# Point mutants of a minibinder against UPF0122 protein J5906_01910

The target is UPF0122 protein J5906_01910 from Acidaminococcaceae.

Target sequence: MAANDFNDRIRFGSLYETYGALLTKKQQQCLELYFCEDCSLAEVAEEMQVSRQAVHDLLKRVEQTLEHYEKILGFLLRMEKTRKLTEEAEAILDRAEKKQDYKELNRLREILVKLQETQES

Starting binder sequence: SAEFERLHQKSLAAQARVAAILKEPDPDTKLAADLLNEAYGGLTQILDGWEKLTPDEIARLLKAFLDAIDLQKGLSAAMKEKRRNLGN

Folding the sequences together gives this model.
């Protein structure tokens, strides 16, 4: 594993935050050390009393498992879409209030429809 | 106007119910989502006639939308917490 073998460390952490309850206790321990305590692979290996290669293999398997859950469930994608839509709506409303310029409010209707869709299913 | 006051109060009532649900230890996120959508619906009806609103009514409309958006953030947090407990 290079210094950034998990090229999307933010995504991996977000997947763990979303689906971590579905992992085994051993898998959870490994990810808590790696993401929450910022341990190196060597430090995780020492704590778990396994080889560095074993930690690397475990992390790789967990990442694949989490991506599989996301492919089926899509919770992370929907949460990110909801966050972006909410931020856009808030920005439109803030500008309308400050500038008393209501041209963007038709966009607000579109955003609210999309928000409803992300919460249905 | 009377129509504004009716729709505005209906939306605020739905928002108050959403706020109450989200304070519960295990919120009913489906009910909260339905009520929040009702709140948006009322505000959107007011928005459809925004050109006829007084400046005070416009300010109240925008504040009501911003408050609903804050509830949306709370709802999203509650749904995220429920999904974390998926394995239970």

None of these binders has been made or assayed; all structures and binding effects are computed predictions.

## 1. Mutant I58M

I58M, in binder helix 3, is predicted to enhance affinity. Methionine rests against target Tyr102 as isoleucine does, and a hydrogen bond appears elsewhere, between binder Asn37 and target Gln119. The longer, more flexible side chain may fit the aromatic ring better. The mutation is carried forward.

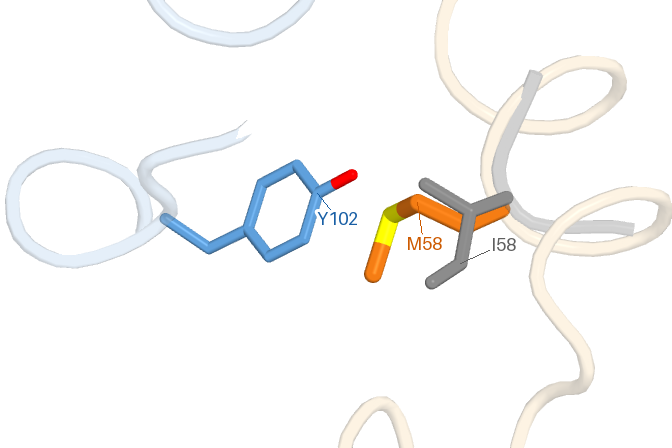
I58M beside target Tyr102, with the old side chain in gray, the new one in orange and the target in blue. In every panel, a dashed line is a polar contact in that particular model; the text follows the consensus of the predictions, so the two can differ.

## 2. Mutant Q72Y

In silico, the affinity of Q72Y falls far below that of the best design so far. Gln72, in binder helix 3, contacts target Thr86 and Leu115 and hydrogen-bonds to Gln119. With tyrosine, the binder cannot be placed reliably, possibly because the rigid ring is too bulky for this site. Gln72 stays.

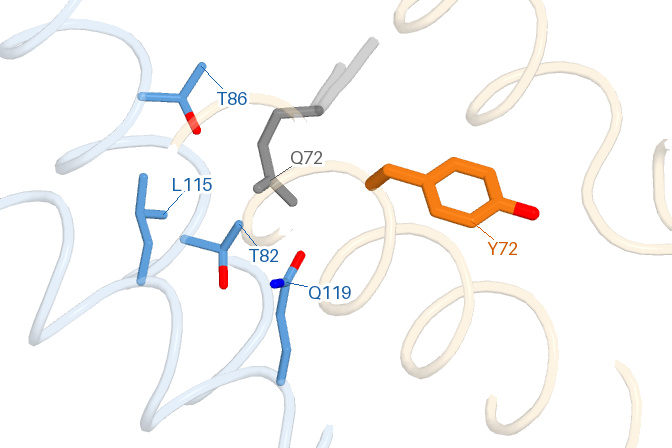
Q72Y overlaid on the earlier pose, with target Thr82, Thr86, Leu115 and Gln119.

## 3. Mutant K73L

K73L is probably a neutral change for predicted binding. Lys73, in binder helix 3, lies against target Thr86 and forms a salt bridge with Glu90. Leucine keeps the first contact and loses the charge pair, while binder Ile69 gains contact with Glu90. The salt bridge appears dispensable, but the mutation is not adopted.

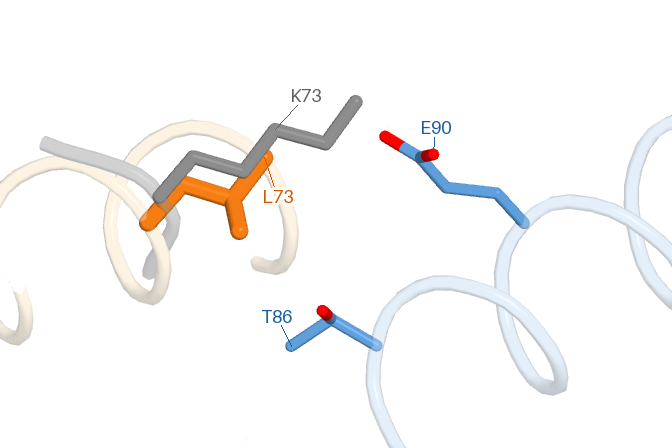
K73L with target Thr86 and Glu90.

## 4. Mutant L62Y

After L62Y, modelled binding deteriorates sharply. Leu62, in binder helix 3, sits against target Ala96 and Glu97, whereas the mutant yields no trustworthy complex. A close approach to the small alanine may leave room for leucine but not for an aromatic ring. Leu62 is retained.

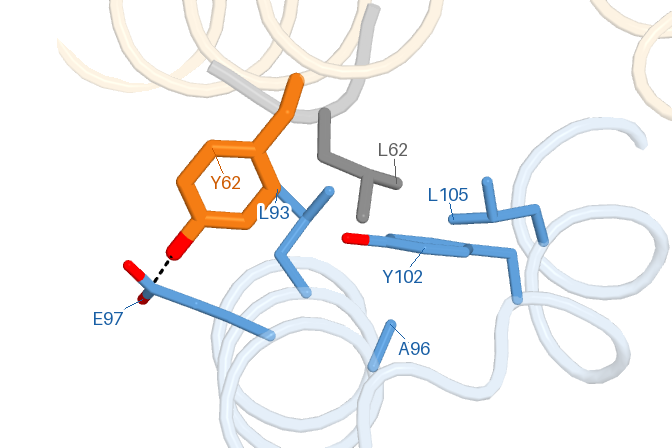
L62Y with target Leu93, Ala96, Glu97, Tyr102 and Leu105.

## 5. Mutant K80A

K80A is computed to be affinity-enhancing. Lys80, in binder helix 3, contacts target Met79 and forms a salt bridge with Glu17. Alanine only grazes Met79, and the hydrogen bond from binder Asn37 to target Gln119 also disappears. These losses do not explain the gain, although alanine's strong helical preference may contribute. K80A joins I58M in the best design so far.

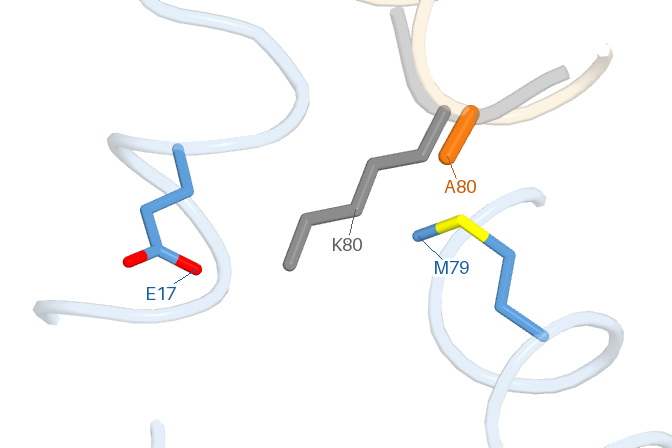
K80A with target Glu17 and Met79.

## 6. Mutant F65T

The computed affinity of F65T improves over the best design so far. In binder helix 3, threonine meets the same target residues as phenylalanine: Leu93, Leu108 and Leu112. Binder Asn37 gains backbone-mediated hydrogen bonds with target Gln116 and recovers its bond to Gln119, while binder Leu62 loses contact with target Glu97 and Leu105. The smaller side chain may let the helices settle differently while still covering the leucine patch. F65T is carried forward.

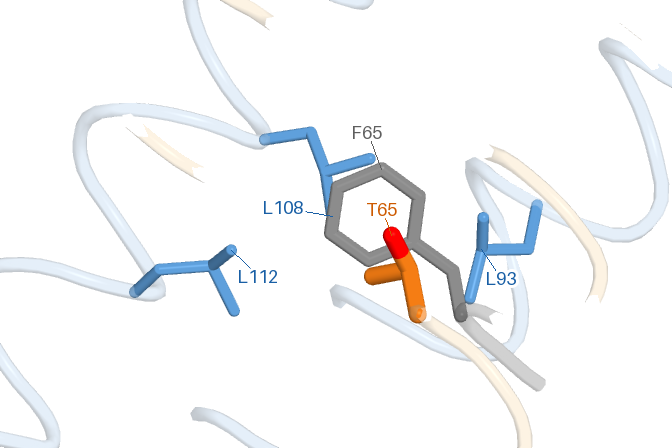
F65T with target Leu93, Leu108 and Leu112.

## 7. Mutant L47I

L47I is predicted to be a roughly neutral change. Both isomers reach from binder helix 2 to target Leu105, Leu108 and Arg109, suggesting that this patch accepts either branching pattern. Binder Leu43 loses contact with target Leu112, and binder Trp50 loses its hydrogen bond to target Asn106, at no evident cost. Leu47 stays.

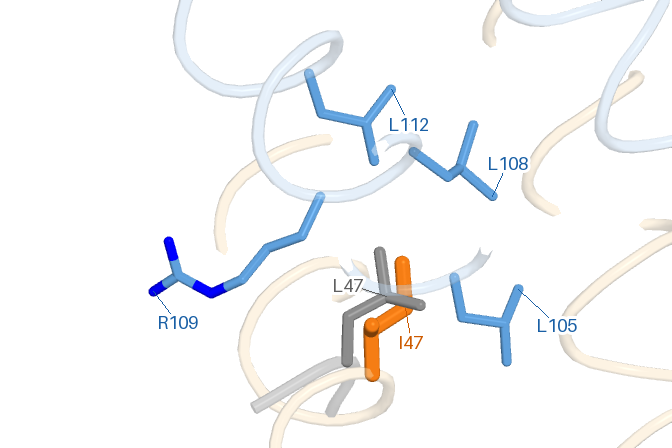
L47I with target Leu105, Leu108, Arg109 and Leu112.

## 8. Mutant D48Y

Predicted binding remains comparable after D48Y. Asp48, in binder helix 2, lies against target Arg109 and forms a salt bridge with it. Tyrosine preserves the contact without the charge, so packing along the arginine may be sufficient. The mutation is not kept.

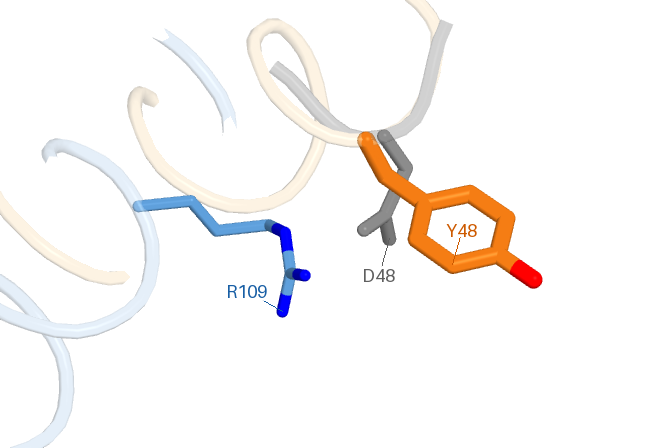
D48Y with target Arg109.

## 9. Mutant L66R

L66R is modelled as affinity-neutral. Like leucine, arginine at this position in binder helix 3 contacts target Leu93. It adds salt bridges to target Asp94 and Glu97, and binder Leu62 regains contact with Glu97. The cost of removing water from the charges and ordering a long side chain may offset these additions. Leu66 is retained.

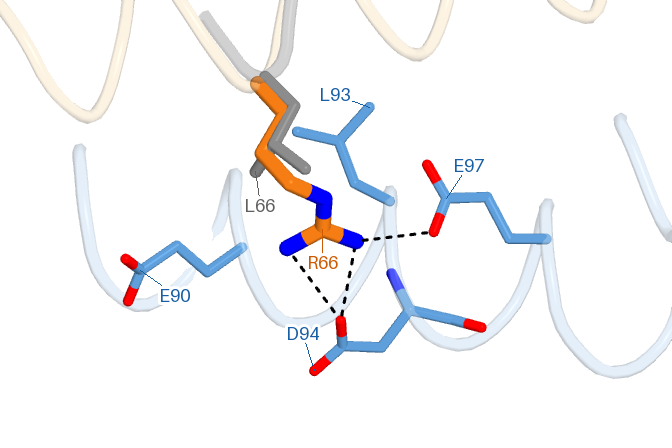
L66R with target Glu90, Leu93, Asp94 and Glu97.

## 10. Mutant L62E

In silico, the affinity of L62E declines steeply relative to the best design so far. Binder Leu62 now packs against target Leu93 and Ala96, whereas glutamate only skims these residues, Glu97 and Tyr102. Binder Asn37 also loses its hydrogen bond to the backbone of target Gln116. A carboxylate probably suits neither the nonpolar surface nor the nearby Glu97. Together with L62Y, this suggests that both size and hydrophobicity matter here, and leucine stays.

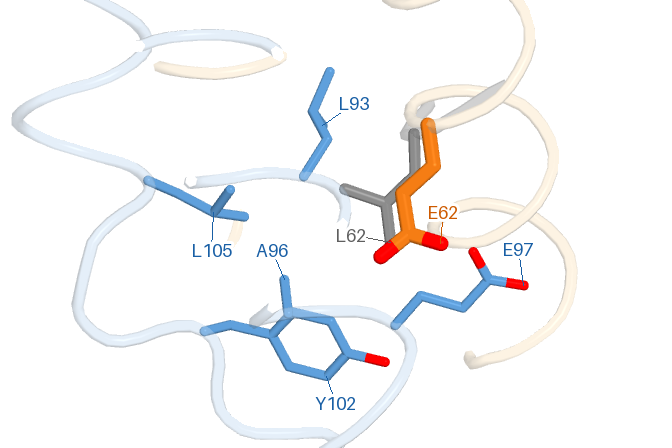
L62E with target Leu93, Ala96, Glu97, Tyr102 and Leu105.

## 11. Mutant R83V

R83V probably makes little difference to predicted binding. Arg83, late in binder helix 3, contacts target Phe75 but sits near the similarly charged Arg78. Valine removes that potential repulsion and touches target Thr18 and Tyr19 as well as Phe75. The contacts look more favorable and do not explain the unchanged outcome. The mutation is not adopted.

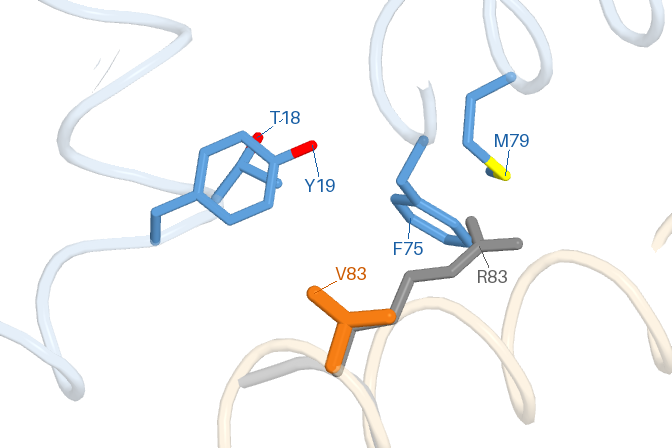
R83V with target Thr18, Tyr19, Phe75 and Met79.

## 12. Mutant D48G

Computed binding deteriorates greatly after D48G. The binder takes a different pose, in which Gly48 has only a glancing contact with target Glu90 and none with Arg109. Since tyrosine is tolerated, the missing salt bridge alone is an unlikely cause. Having no side chain to rest against the arginine may matter more. Asp48 stays.

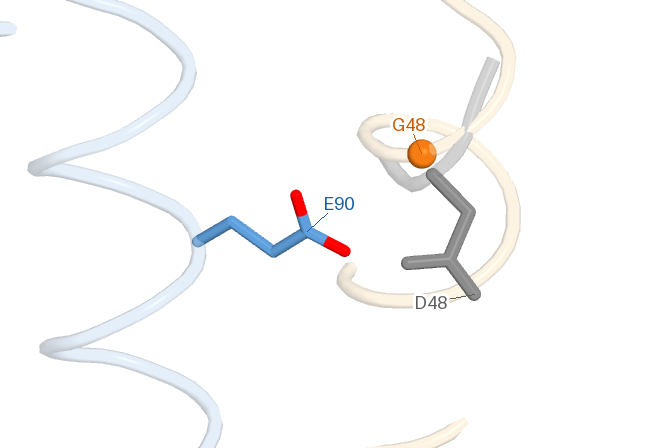
D48G with target Glu90, the earlier binder superimposed on the mutant's pose.

## 13. Mutant D48P

D48P is predicted to be affinity-neutral. Proline gives up the salt bridge but still contacts target Arg109, while binder Trp50 loses its hydrogen bond to target Asn106. Proline usually disturbs helices, so its acceptance argues against poor helix formation as the explanation for the glycine result. It is not carried forward.

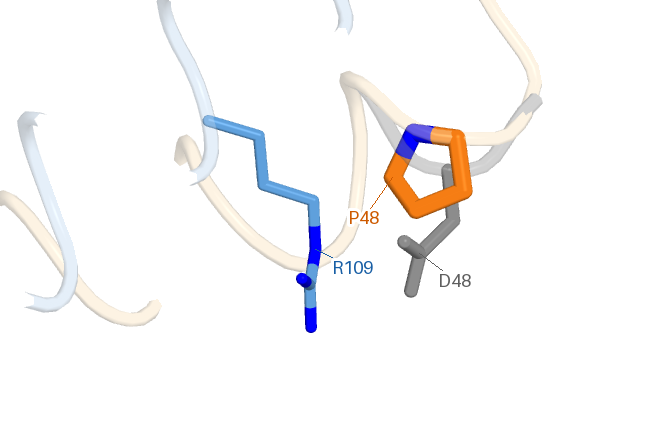
D48P with target Arg109.

## 14. Mutant L43E

The modelled affinity of L43E drops far below that of the best design so far. Leu43, in binder helix 2, contacts target Leu112, and the mutant has no reliable bound arrangement. That contact disappears harmlessly in L47I, so the likelier problem is a charge introduced into hydrophobic surroundings, which could disturb the interface or the binder's own fold. Leu43 is retained.

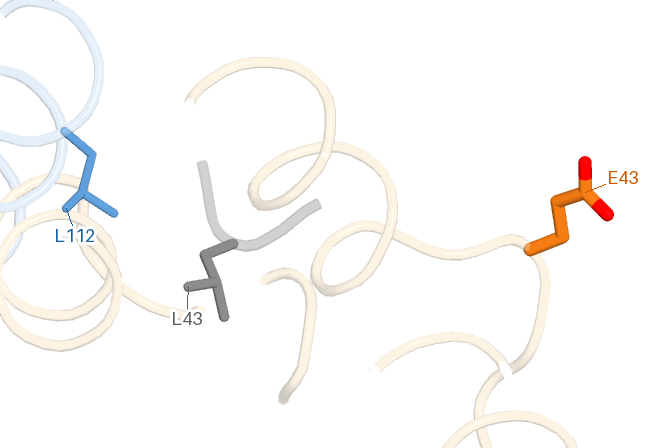
L43E overlaid on the earlier pose, with target Leu112.

## 15. Mutant D48N

D48N is expected to be a roughly neutral change. Asparagine replaces the salt bridge to target Arg109 with a hydrogen bond, and binder Asn37 loses its bond to the backbone of target Gln116. As with tyrosine and proline, some contact with the arginine appears to be enough. Asp48 stays.

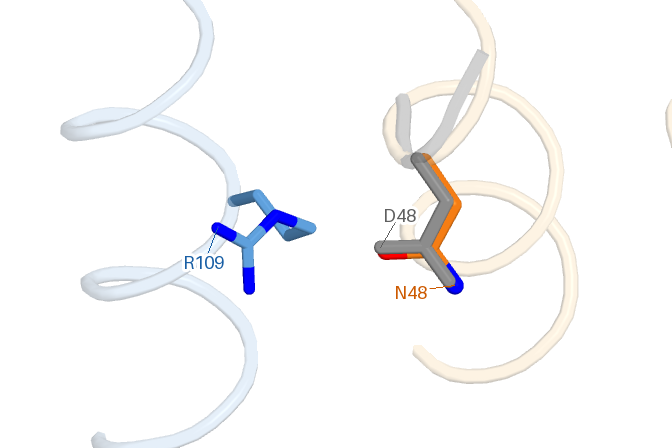
D48N with target Arg109.

## 16. Mutant Q72T

After Q72T, predicted binding remains comparable. Binder Gln72 contacts target Thr82, Thr86 and Leu115 and hydrogen-bonds to Gln119, whereas the shorter threonine reaches only Thr86. Binder Ala33 and Asn37 also lose their interactions with Gln119, and binder Leu43 parts from target Leu112. New contacts from binder Lys73 and Arg83 to target Thr86 and Met79, respectively, may compensate. The site seems to accept a smaller residue more readily than a bulky ring. The mutation is not kept.

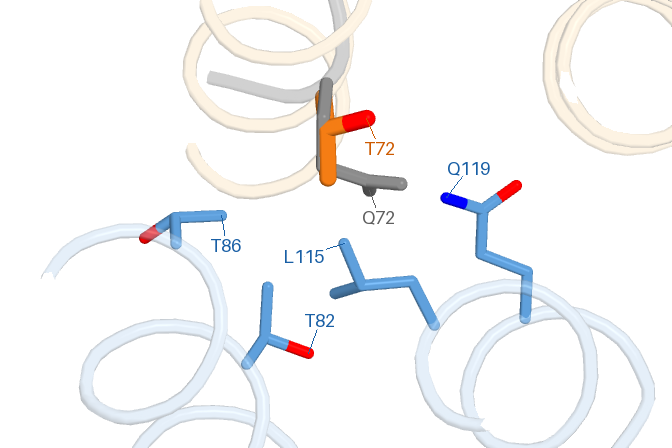
Q72T with target Thr82, Thr86, Leu115 and Gln119.

## Final design and target preferences

The best design overall is mutant 6, which combines I58M, F65T and K80A. Its predicted binding is far better than that of the starting binder, and its interface is modelled with confidence.

Final binder sequence: SAEFERLHQKSLAAQARVAAILKEPDPDTKLAADLLNEAYGGLTQILDGWEKLTPDEMARLLKATLDAIDLQKGLSAAMAEKRRNLGN

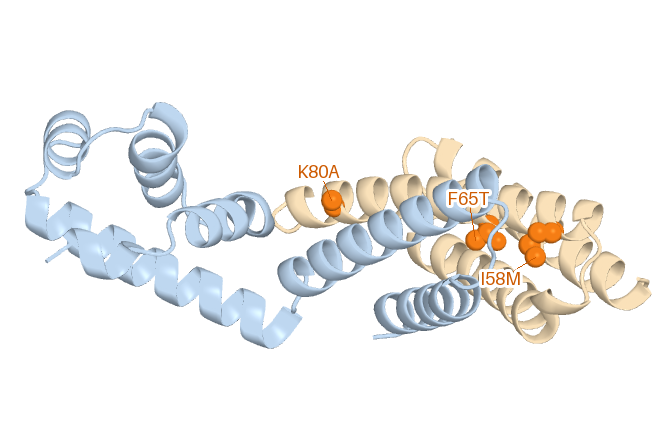
The final complex, with the target in pale blue, the binder in pale orange and the side chains from I58M, F65T and K80A as orange spheres.

The predictions favor a binder whose helices 2 and 3 cover the target's hydrophobic surface around Leu93, Ala96, Tyr102, Leu105, Leu108 and Leu112. Binder Tyr40, Leu43, Leu47, Trp50, Met58, Leu62 and Thr65 supply much of this packing. Leucine is preferred over the alternatives tried at binder positions 43 and 62, flexible methionine over isoleucine at 58, and compact threonine over phenylalanine at 65. Position 47 accepts leucine or isoleucine. Beside this surface, binder Asn37 hydrogen-bonds to target Gln116 and Gln119, although its role, like those of Tyr40 and Trp50, is inferred from contacts alone.

Individual salt bridges count for little in predicted binding. Those at binder positions 48 and 73 are replaceable, adding them at 66 brings no gain, and alanine is favored over a charge-paired lysine at 80. Position 48 appears to need only a side chain that reaches target Arg109, while 72 accepts glutamine or threonine and 83 accepts arginine or valine. The predictions favor avoiding glutamate at the hydrophobic positions 43 and 62, a bulky tyrosine at 62 or 72, and glycine at 48.